Nanobody designs against a Tremellales DnaJ domain-containing protein

The starting design is a 119-residue nanobody (VHH) modelled against a helix and a proline-rich loop of its target, a DnaJ domain-containing protein from Tremellales. Every structure and binding outcome described here comes from computation, not experiment.

Target sequence: MASLLSPLLWSFIPAQLTTTLLPHLSTHLPALFPPSPARTPQYAKNYRNVYTLLITGYLAYTLLQHDTTRGEDLYALLGVSRTVDDEGLKRAFRALSRRYHPDRAGESGGGVFILVRQAYEVLSDPIRRYAYDR

Starting nanobody: QVQLVESGGGLVQAGGSLRLSCTASGRTSSIYQMAWFRQAPGKEREFLATVLLSTGTTYYMDSVKGRFTISRDKGKNTVYLQMDSLKPEDTAVYYCTAEVYGPRPLEYWGQGTQVTVSS

Predicted starting complex, target first:
Amino acid sequence: MASLLSPLLWSFIPAQLTTTLLPHLSTHLPALFPPSPARTPQYAKNYRNVYTLLITGYLAYTLLQHDTTRGEDLYALLGVSRTVDDEGLKRAFRALSRRYHPDRAGESGGGVFILVRQAYEVLSDPIRRYAYDR
Amino acid sequence: QVQLVESGGGLVQAGGSLRLSCTASGRTSSIYQMAWFRQAPGKEREFLATVLLSTGTTYYMDSVKGRFTISRDKGKNTVYLQMDSLKPEDTAVYYCTAEVYGPRPLEYWGQGTQVTVSS
Repeated sequence: MASLLSPLLWSFIPAQLTTTLLPHLSTHLPALFPPSPARTPQYAKNYRNVYTLLITGYLAYTLLQHDTTRGEDLYALLGVSRTVDDEGLKRAFRALSRRYHPDRAGESGGGVFILVRQAYEVLSDPIRRYAYDR
Repeated sequence: QVQLVESGGGLVQAGGSLRLSCTASGRTSSIYQMAWFRQAPGKEREFLATVLLSTGTTYYMDSVKGRFTISRDKGKNTVYLQMDSLKPEDTAVYYCTAEVYGPRPLEYWGQGTQVTVSS
């Protein structure tokens, strides 16, 4: 029902955190984040590094906090029921890929696409799906 | 708002030196970084150097590292660009910028000062 809004908001929040944190990181850790104005190569490098750390850290946190409901998270991410067949799974993946592919959604959509692709890779393989559902 | 005024531009012979200054006024308390850019006729704007106002930490592009020095006046919103060993290809309009704290980067630009290096 509202699953499309959840992935969109998820990619927006890391972008906002990145732009908010960068001035402070450049002030306190200039060796790791050399100060630079917006729209310079160094700023783009700093932005990419912080954004990647936020996304990777959040994903790592969710995996460490996973419990008996883990299987339902991947199905919810693709917007399908837990009993979906391969045809339904492919259909959902293709729809979300068209919407959130980096080529169409730009940089802000890239995080959602990664999550969608990872969910599909687990659920489309019978062995990995069985292990996930367990 | 923030206003930026550049000064110190002019004509100088190749190999000479010139010092540009930039003073920020208005709502200056939120400025965290000031920088210098330049734009030669028919070329894209080029970033040169930046300084953090709180710490004095600097960062330079390789094209000007060793020849140009950015500095700030402690406790004031004034920055300087010392340009040494000037070449005719350094001829451009030099712009001062200021960036302010916020969830989105906001930058203010001065009107620019002309620097001409003759051979």

Residues are numbered sequentially along each chain, not by an antibody scheme. The nanobody's CDR2 lies against target P35, and framework residues F37 and F47 meet target P37. CDR1 touches target P23 in the helix and S36 in the loop, while CDR3 spans both elements, from target T19 to R39. Each mutant is built from and compared with the parent sequence, meaning the best design up to that point.

Mutant 1. The swap is T to K at position 50 in CDR2, where threonine rests against target P35 and P37. Predicted binding is far weaker, and the parent sequence stays. The mutant has no reliable placement on the target. A long, charged lysine probably fits poorly against proline rings that offer it no countercharge.

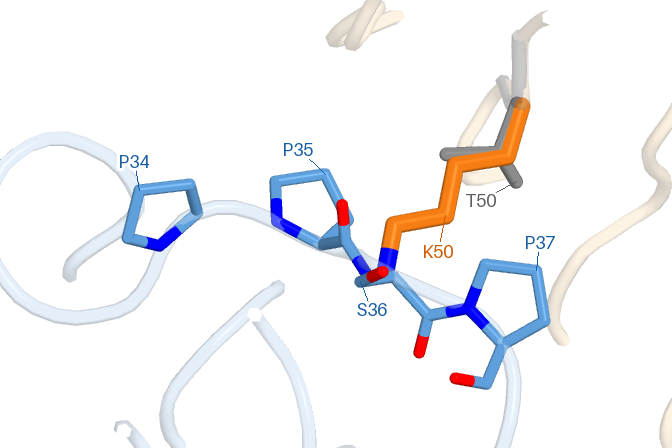
T to K at position 50, overlaid on the parent's pose, with the old side chain gray, the new one orange and target P34, P35, S36 and P37 blue. These views use one predicted model apiece and draw its polar contacts as dashes; the discussion ignores those that don't recur across predictions.

Mutant 2. Y to L at position 59 replaces a CDR2 tyrosine that contacts target P34, P35 and Q42 and hydrogen-bonds to Q42. The mutant scores about level with the parent sequence and is not kept. Leucine only grazes target P34, P35 and S36, and binder T57 loses contact with target P30. The tyrosine's contacts apparently add little overall.

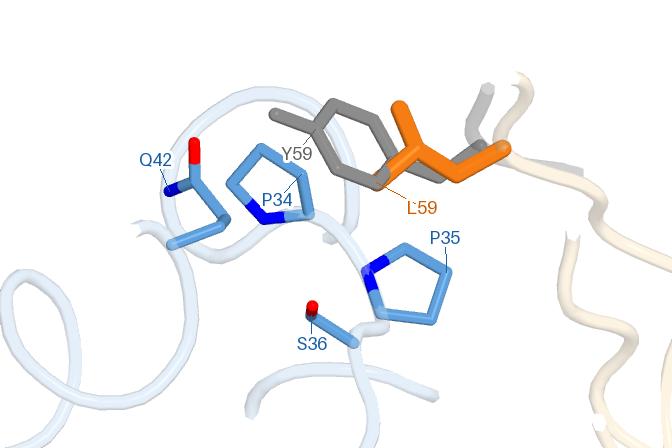
Y to L at position 59, with target P34, P35, S36 and Q42.

Mutant 3. L to S at position 52 changes a CDR2 leucine that sits against target P35. The swap is predicted to diminish binding greatly and is dropped. No dependable model of the complex emerges. Small, polar serine likely cannot supply the nonpolar surface that leucine presents to the proline.

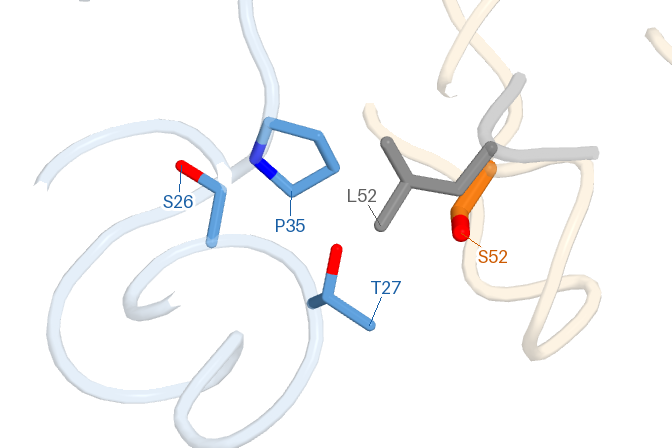
L to S at position 52, with target S26, T27 and P35.

Mutant 4. Two swaps come together: L to I at position 52 and E to D at position 99. The leucine touches target P35, while the CDR3 glutamate touches target P37 and hydrogen-bonds to the backbone of A38. This mutant outperforms the parent sequence in silico, and both swaps carry forward. Isoleucine keeps target P35 and adds T27, whereas the shorter aspartate only brushes P37. The branched isoleucine may fit better between helix and loop, but neither swap is tested alone.

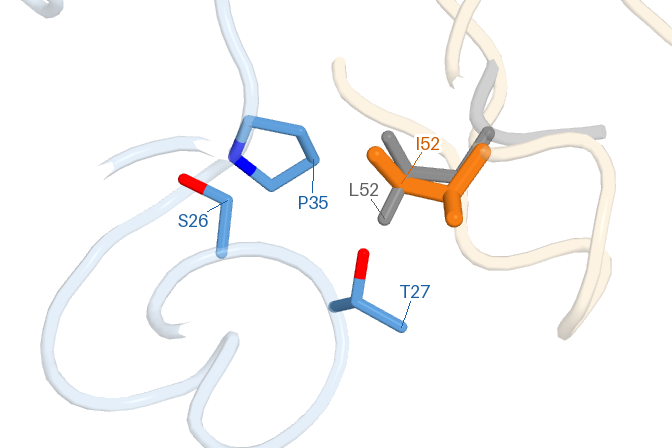
L to I at position 52, with target S26, T27 and P35.

Mutant 5. Q to V at position 33 is paired with T to Y at position 57. The CDR1 glutamine lies against target S36 and hydrogen-bonds to its backbone, and the CDR2 threonine touches target P30. The pair scores far below the parent sequence and is discarded. Its binding geometry is uncertain. Valine's side chain cannot make the hydrogen bond and tyrosine may crowd the loop, so either could be responsible.

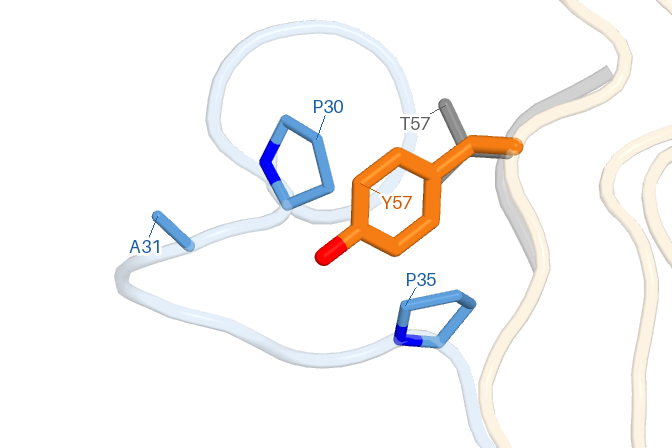
T to Y at position 57, with target P30, A31 and P35.

Mutant 6. The swaps are T to D at position 50 and R to H at position 104. The threonine contacts target P35 and P37, while the CDR3 arginine hardly reaches target T19. Together they are expected to reduce affinity sharply, so neither is kept. No convincing complex forms in the model. As with lysine earlier, a charge at position 50 may be costly to bury against prolines, although the histidine could also contribute.

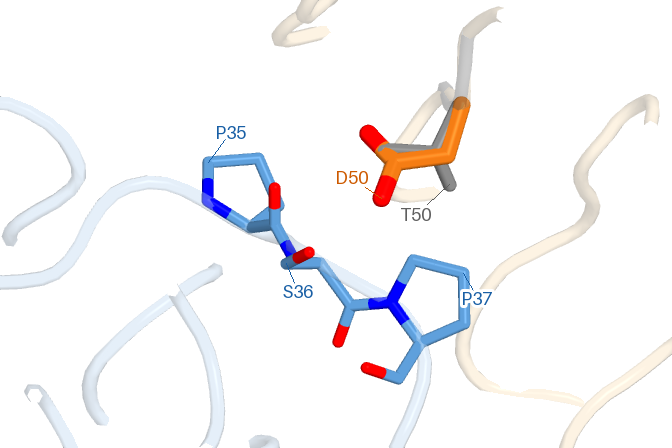
T to D at position 50, overlaid on the parent's pose, with target P35, S36 and P37.

Mutant 7. Y to Q at position 59 accompanies E to D at position 107. The tyrosine lies along target P34, P35 and Q42, and the CDR3 glutamate forms a salt bridge with target R39. Predicted binding is stronger, and this becomes the parent sequence. Glutamine retains target P35, while aspartate keeps the salt bridge and settles against target A38 and R39. Binder A35 and D99 now press on target P37, and D99 hydrogen-bonds to the A38 backbone, though binder P103 loses its backbone hydrogen bond to target T19. The shorter side chains may let the loop sit closer, but their effects cannot be separated.

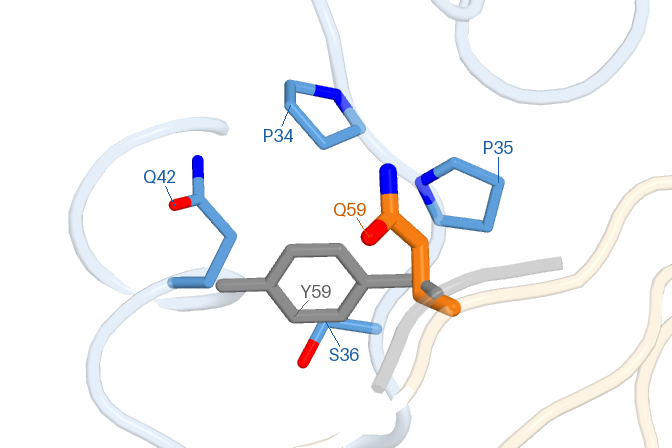
Y to Q at position 59, with target P34, P35, S36 and Q42.

Mutant 8. Q to T at position 33 alters the CDR1 residue that hydrogen-bonds to the backbone of target S36. The mutant underperforms in silico and is set aside. Threonine makes no consistent target contact, binder I52 loses target T27, and binder Q59 loses target P35. Threonine is polar but probably too short to reach the backbone, and that link may also help seat CDR2.

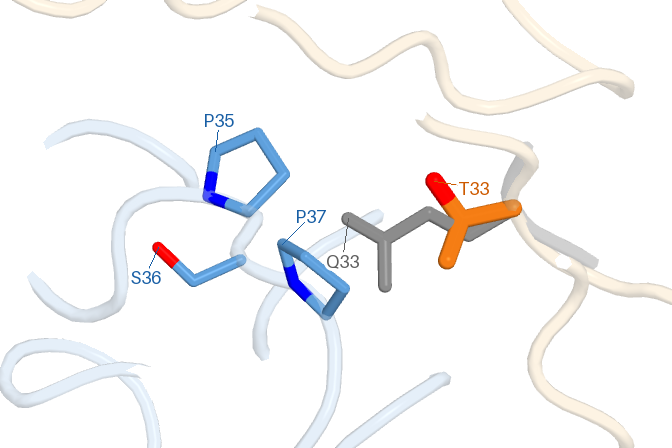
Q to T at position 33, with target P35, S36 and P37.

Mutant 9. CDR3 takes Y to V at position 101 and G to T at position 102. The tyrosine covers target P23 and H24, and the glycine skims target T19 and T20. These swaps are predicted to diminish binding, leaving the parent sequence unchanged. Valine keeps target P23 but misses H24, threonine remains as marginal as glycine, and binder P103 regains its backbone hydrogen bond to target T19. Losing the aromatic ring's reach is a plausible cause, as is losing glycine's flexibility.

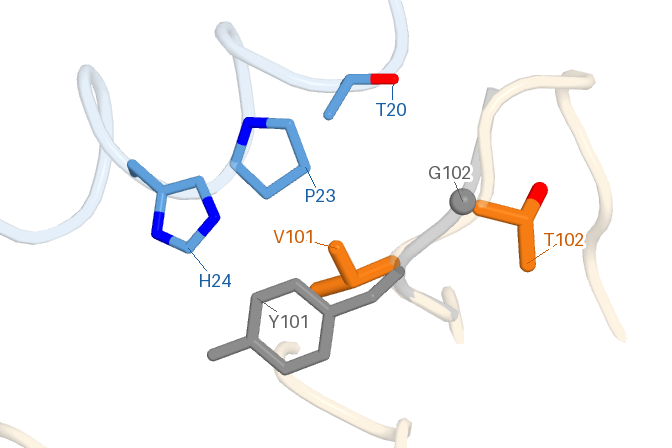
Y to V at position 101 and G to T at position 102, with target T20, P23 and H24.

Mutant 10. P to T at position 105 replaces a CDR3 proline that rests on target T19. The swap is expected to enhance affinity and joins the parent sequence. Threonine lies against target Y43 instead and hydrogen-bonds to it. The gain belongs to this single swap, and likely reflects a polar interaction that proline's ring cannot offer.

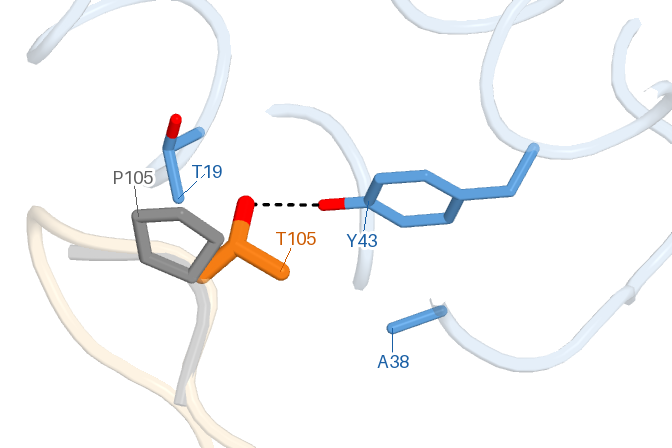
P to T at position 105, with target T19, A38 and Y43.

Mutant 11. P to G at position 103 replaces another CDR3 proline, which touches target Q16. The mutant scores below the parent sequence and is not retained. Glycine has no lasting contact with the target, and binder T105 loses both its packing and its hydrogen bond with target Y43. The rigid proline may hold CDR3 in a shape that positions T105.

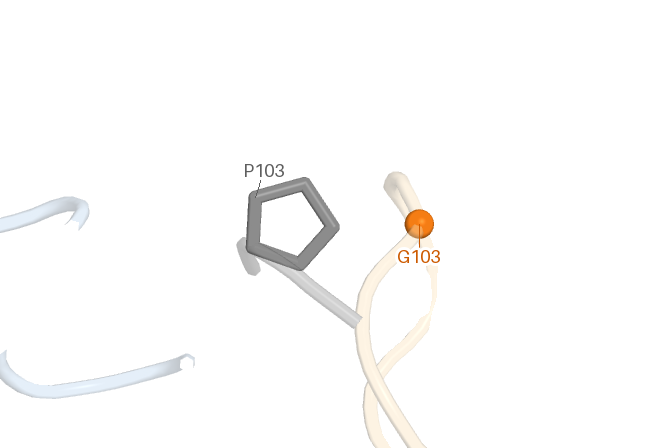
P to G at position 103, with the parent nanobody overlaid on the mutant's pose and no target residue near enough to draw.

Mutant 12. S to T at position 54 in CDR2 comes with R to V at position 104 in CDR3. The serine has only glancing contact with target T27, as does the arginine with target T19. Predicted binding is essentially unchanged, and the parent sequence stays. Each new residue brushes the same partner as before, suggesting that both positions lie at the tolerant edge of the interface.

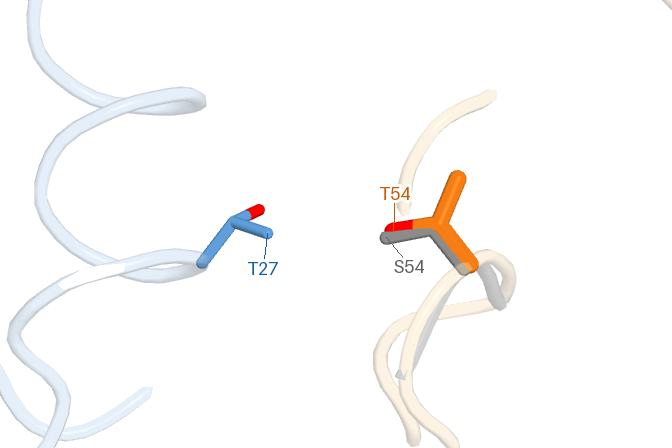
S to T at position 54, with target T27.

Mutant 13. The swaps are Q to D at position 33 and P to H at position 103. The glutamine contacts target S36 and hydrogen-bonds to its backbone, while the proline meets target Q16. In silico the mutant underperforms by a wide margin, and it is dropped. It cannot be placed on the target with confidence. Both positions have already proved sensitive to single swaps, so a shortened polar side chain and a reshaped CDR3 may each contribute.

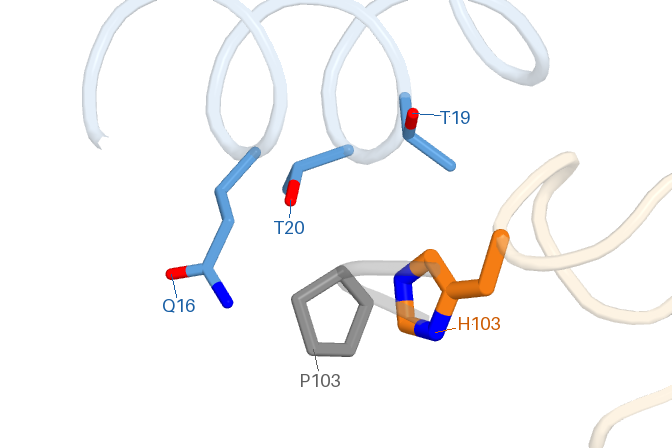
P to H at position 103, overlaid on the parent's pose, with target Q16, T19 and T20.

Mutant 14. Y to E at position 32 is combined with I to A at position 52. The CDR1 tyrosine lies on target P23, and the isoleucine spans target T27 and P35. Predicted binding is much weaker, and neither swap carries forward. The model yields no trustworthy contacts. Both swaps remove nonpolar surface facing a target proline, which could explain the loss without showing which matters more.

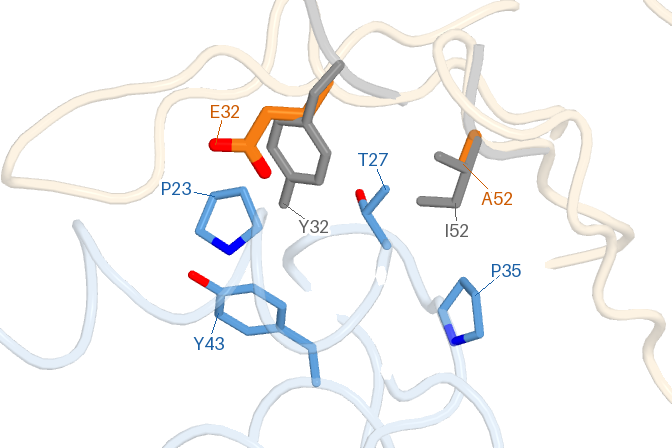
Y to E at position 32 and I to A at position 52, overlaid on the parent's pose, with target P23, T27, P35 and Y43.

Mutant 15. CDR3 receives Y to R at position 101 and T to P at position 105. The tyrosine contacts target P23 and H24, and the threonine touches and hydrogen-bonds to target Y43. The combination is expected to reduce affinity and is not adopted. Arginine holds only target P23, proline returns to target T19, and binder P103 recovers its backbone hydrogen bond to T19. Undoing the swap from mutant 10 probably accounts for some of the decline, so the arginine's own effect is unclear.

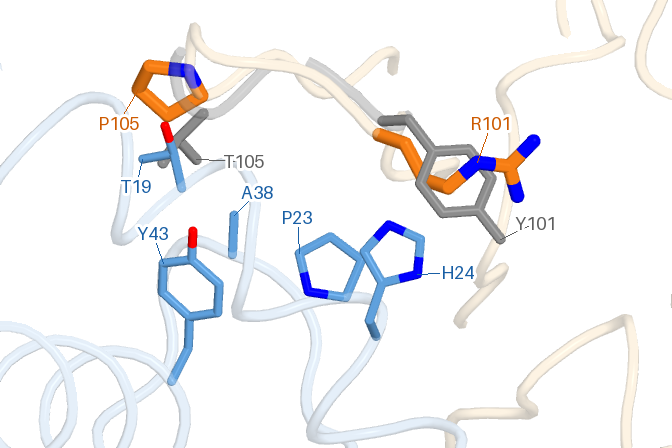
T to P at position 105 and Y to R at position 101, with target T19, P23, H24, A38 and Y43.

Mutant 16. S to T at position 54 now appears alone, at the serine that just reaches target T27. It scores on a par with the parent sequence, which is retained. Threonine's contact with target T27 is equally faint, so the added methyl group seems to find little to engage.

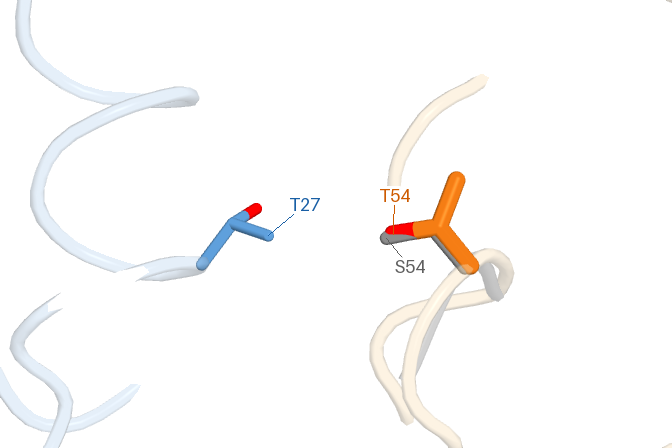
S to T at position 54, beside target T27.

Mutant 17. Y to L at position 32 changes only the CDR1 tyrosine that rests on target P23. This swap is predicted to diminish binding severely and is discarded. No well-defined binding arrangement remains. Aromatic rings often stack favorably on proline, and the result suggests that a merely hydrophobic side chain is not enough here.

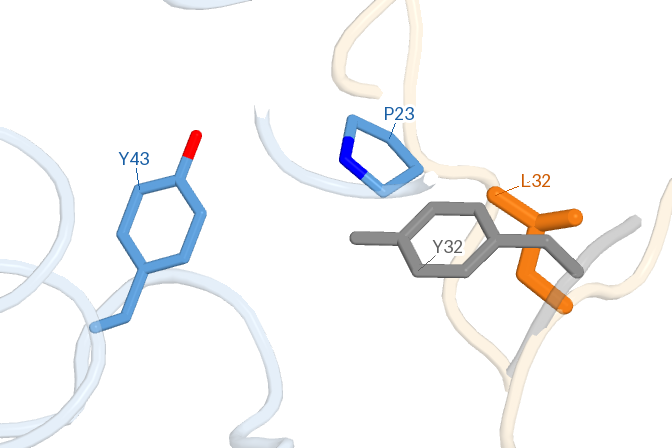
Y to L at position 32, with target P23 and Y43.

Mutant 18. Y to M at position 32 is joined by T to V at position 55. The tyrosine contacts target P23, while the CDR2 threonine only grazes target T27. The mutant scores far below the parent sequence, which stays in place. Its position on the target is unresolved. The valine's effect is not isolated, but the outcome fits the idea that methionine, like leucine, cannot stand in for the tyrosine ring.

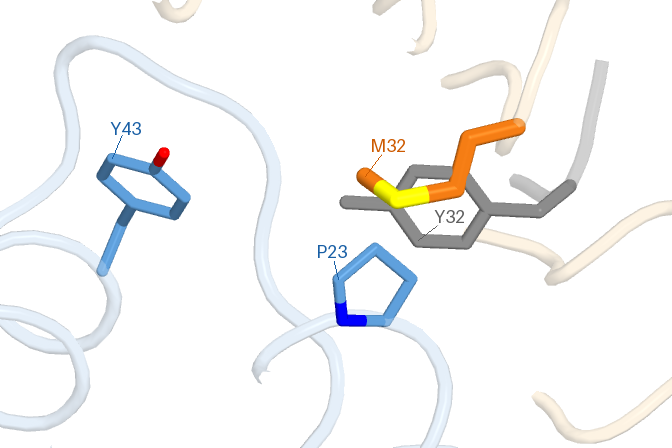
Y to M at position 32, with target P23 and Y43.

The best design overall is mutant 10. It carries L to I at position 52, Y to Q at position 59, E to D at positions 99 and 107, and P to T at position 105. Its predicted binding is far stronger than that of the starting design, and its interface is modelled with moderate confidence.

Final nanobody: QVQLVESGGGLVQAGGSLRLSCTASGRTSSIYQMAWFRQAPGKEREFLATVILSTGTTQYMDSVKGRFTISRDKGKNTVYLQMDSLKPEDTAVYYCTADVYGPRTLDYWGQGTQVTVSS

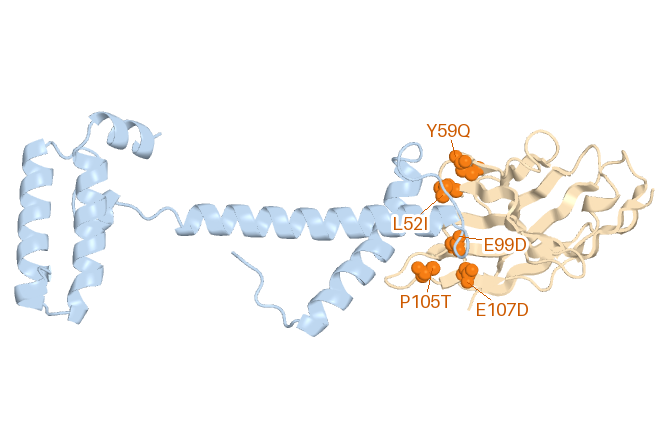
The final complex, with the target pale blue, the nanobody pale orange and the side chains that differ from the start as orange spheres.

Against this target, the predictions favor close packing around its prolines, supported by well-placed polar groups. On the helix, that means tyrosine at binder position 32 against target P23, and probably tyrosine at 101 across target P23 and H24. On the loop, it means a small, uncharged threonine at binder position 50 against target P35 and P37, a substantial aliphatic residue such as isoleucine at 52, and glutamine at 33 to reach the backbone of target S36. Framework F37 and F47 also cover target P37 and T40, though no mutant tests them.

In CDR3, the predictions favor proline at 103, probably for loop shape, and threonine at 105 for its hydrogen bond to target Y43. The best design also places aspartate at 99 beside target P37, aspartate at 107 against target R39 and, in CDR2, glutamine at 59 on target P35. Like isoleucine at 52, each of these arrives with another swap, so its individual value is uncertain. Binder positions 54, 59 and 104 accept some variation.

The changes to avoid, by these predictions, are replacing tyrosine at 32, shortening glutamine at 33, putting a charge at 50, shrinking the side chain at 52 and removing proline at 103.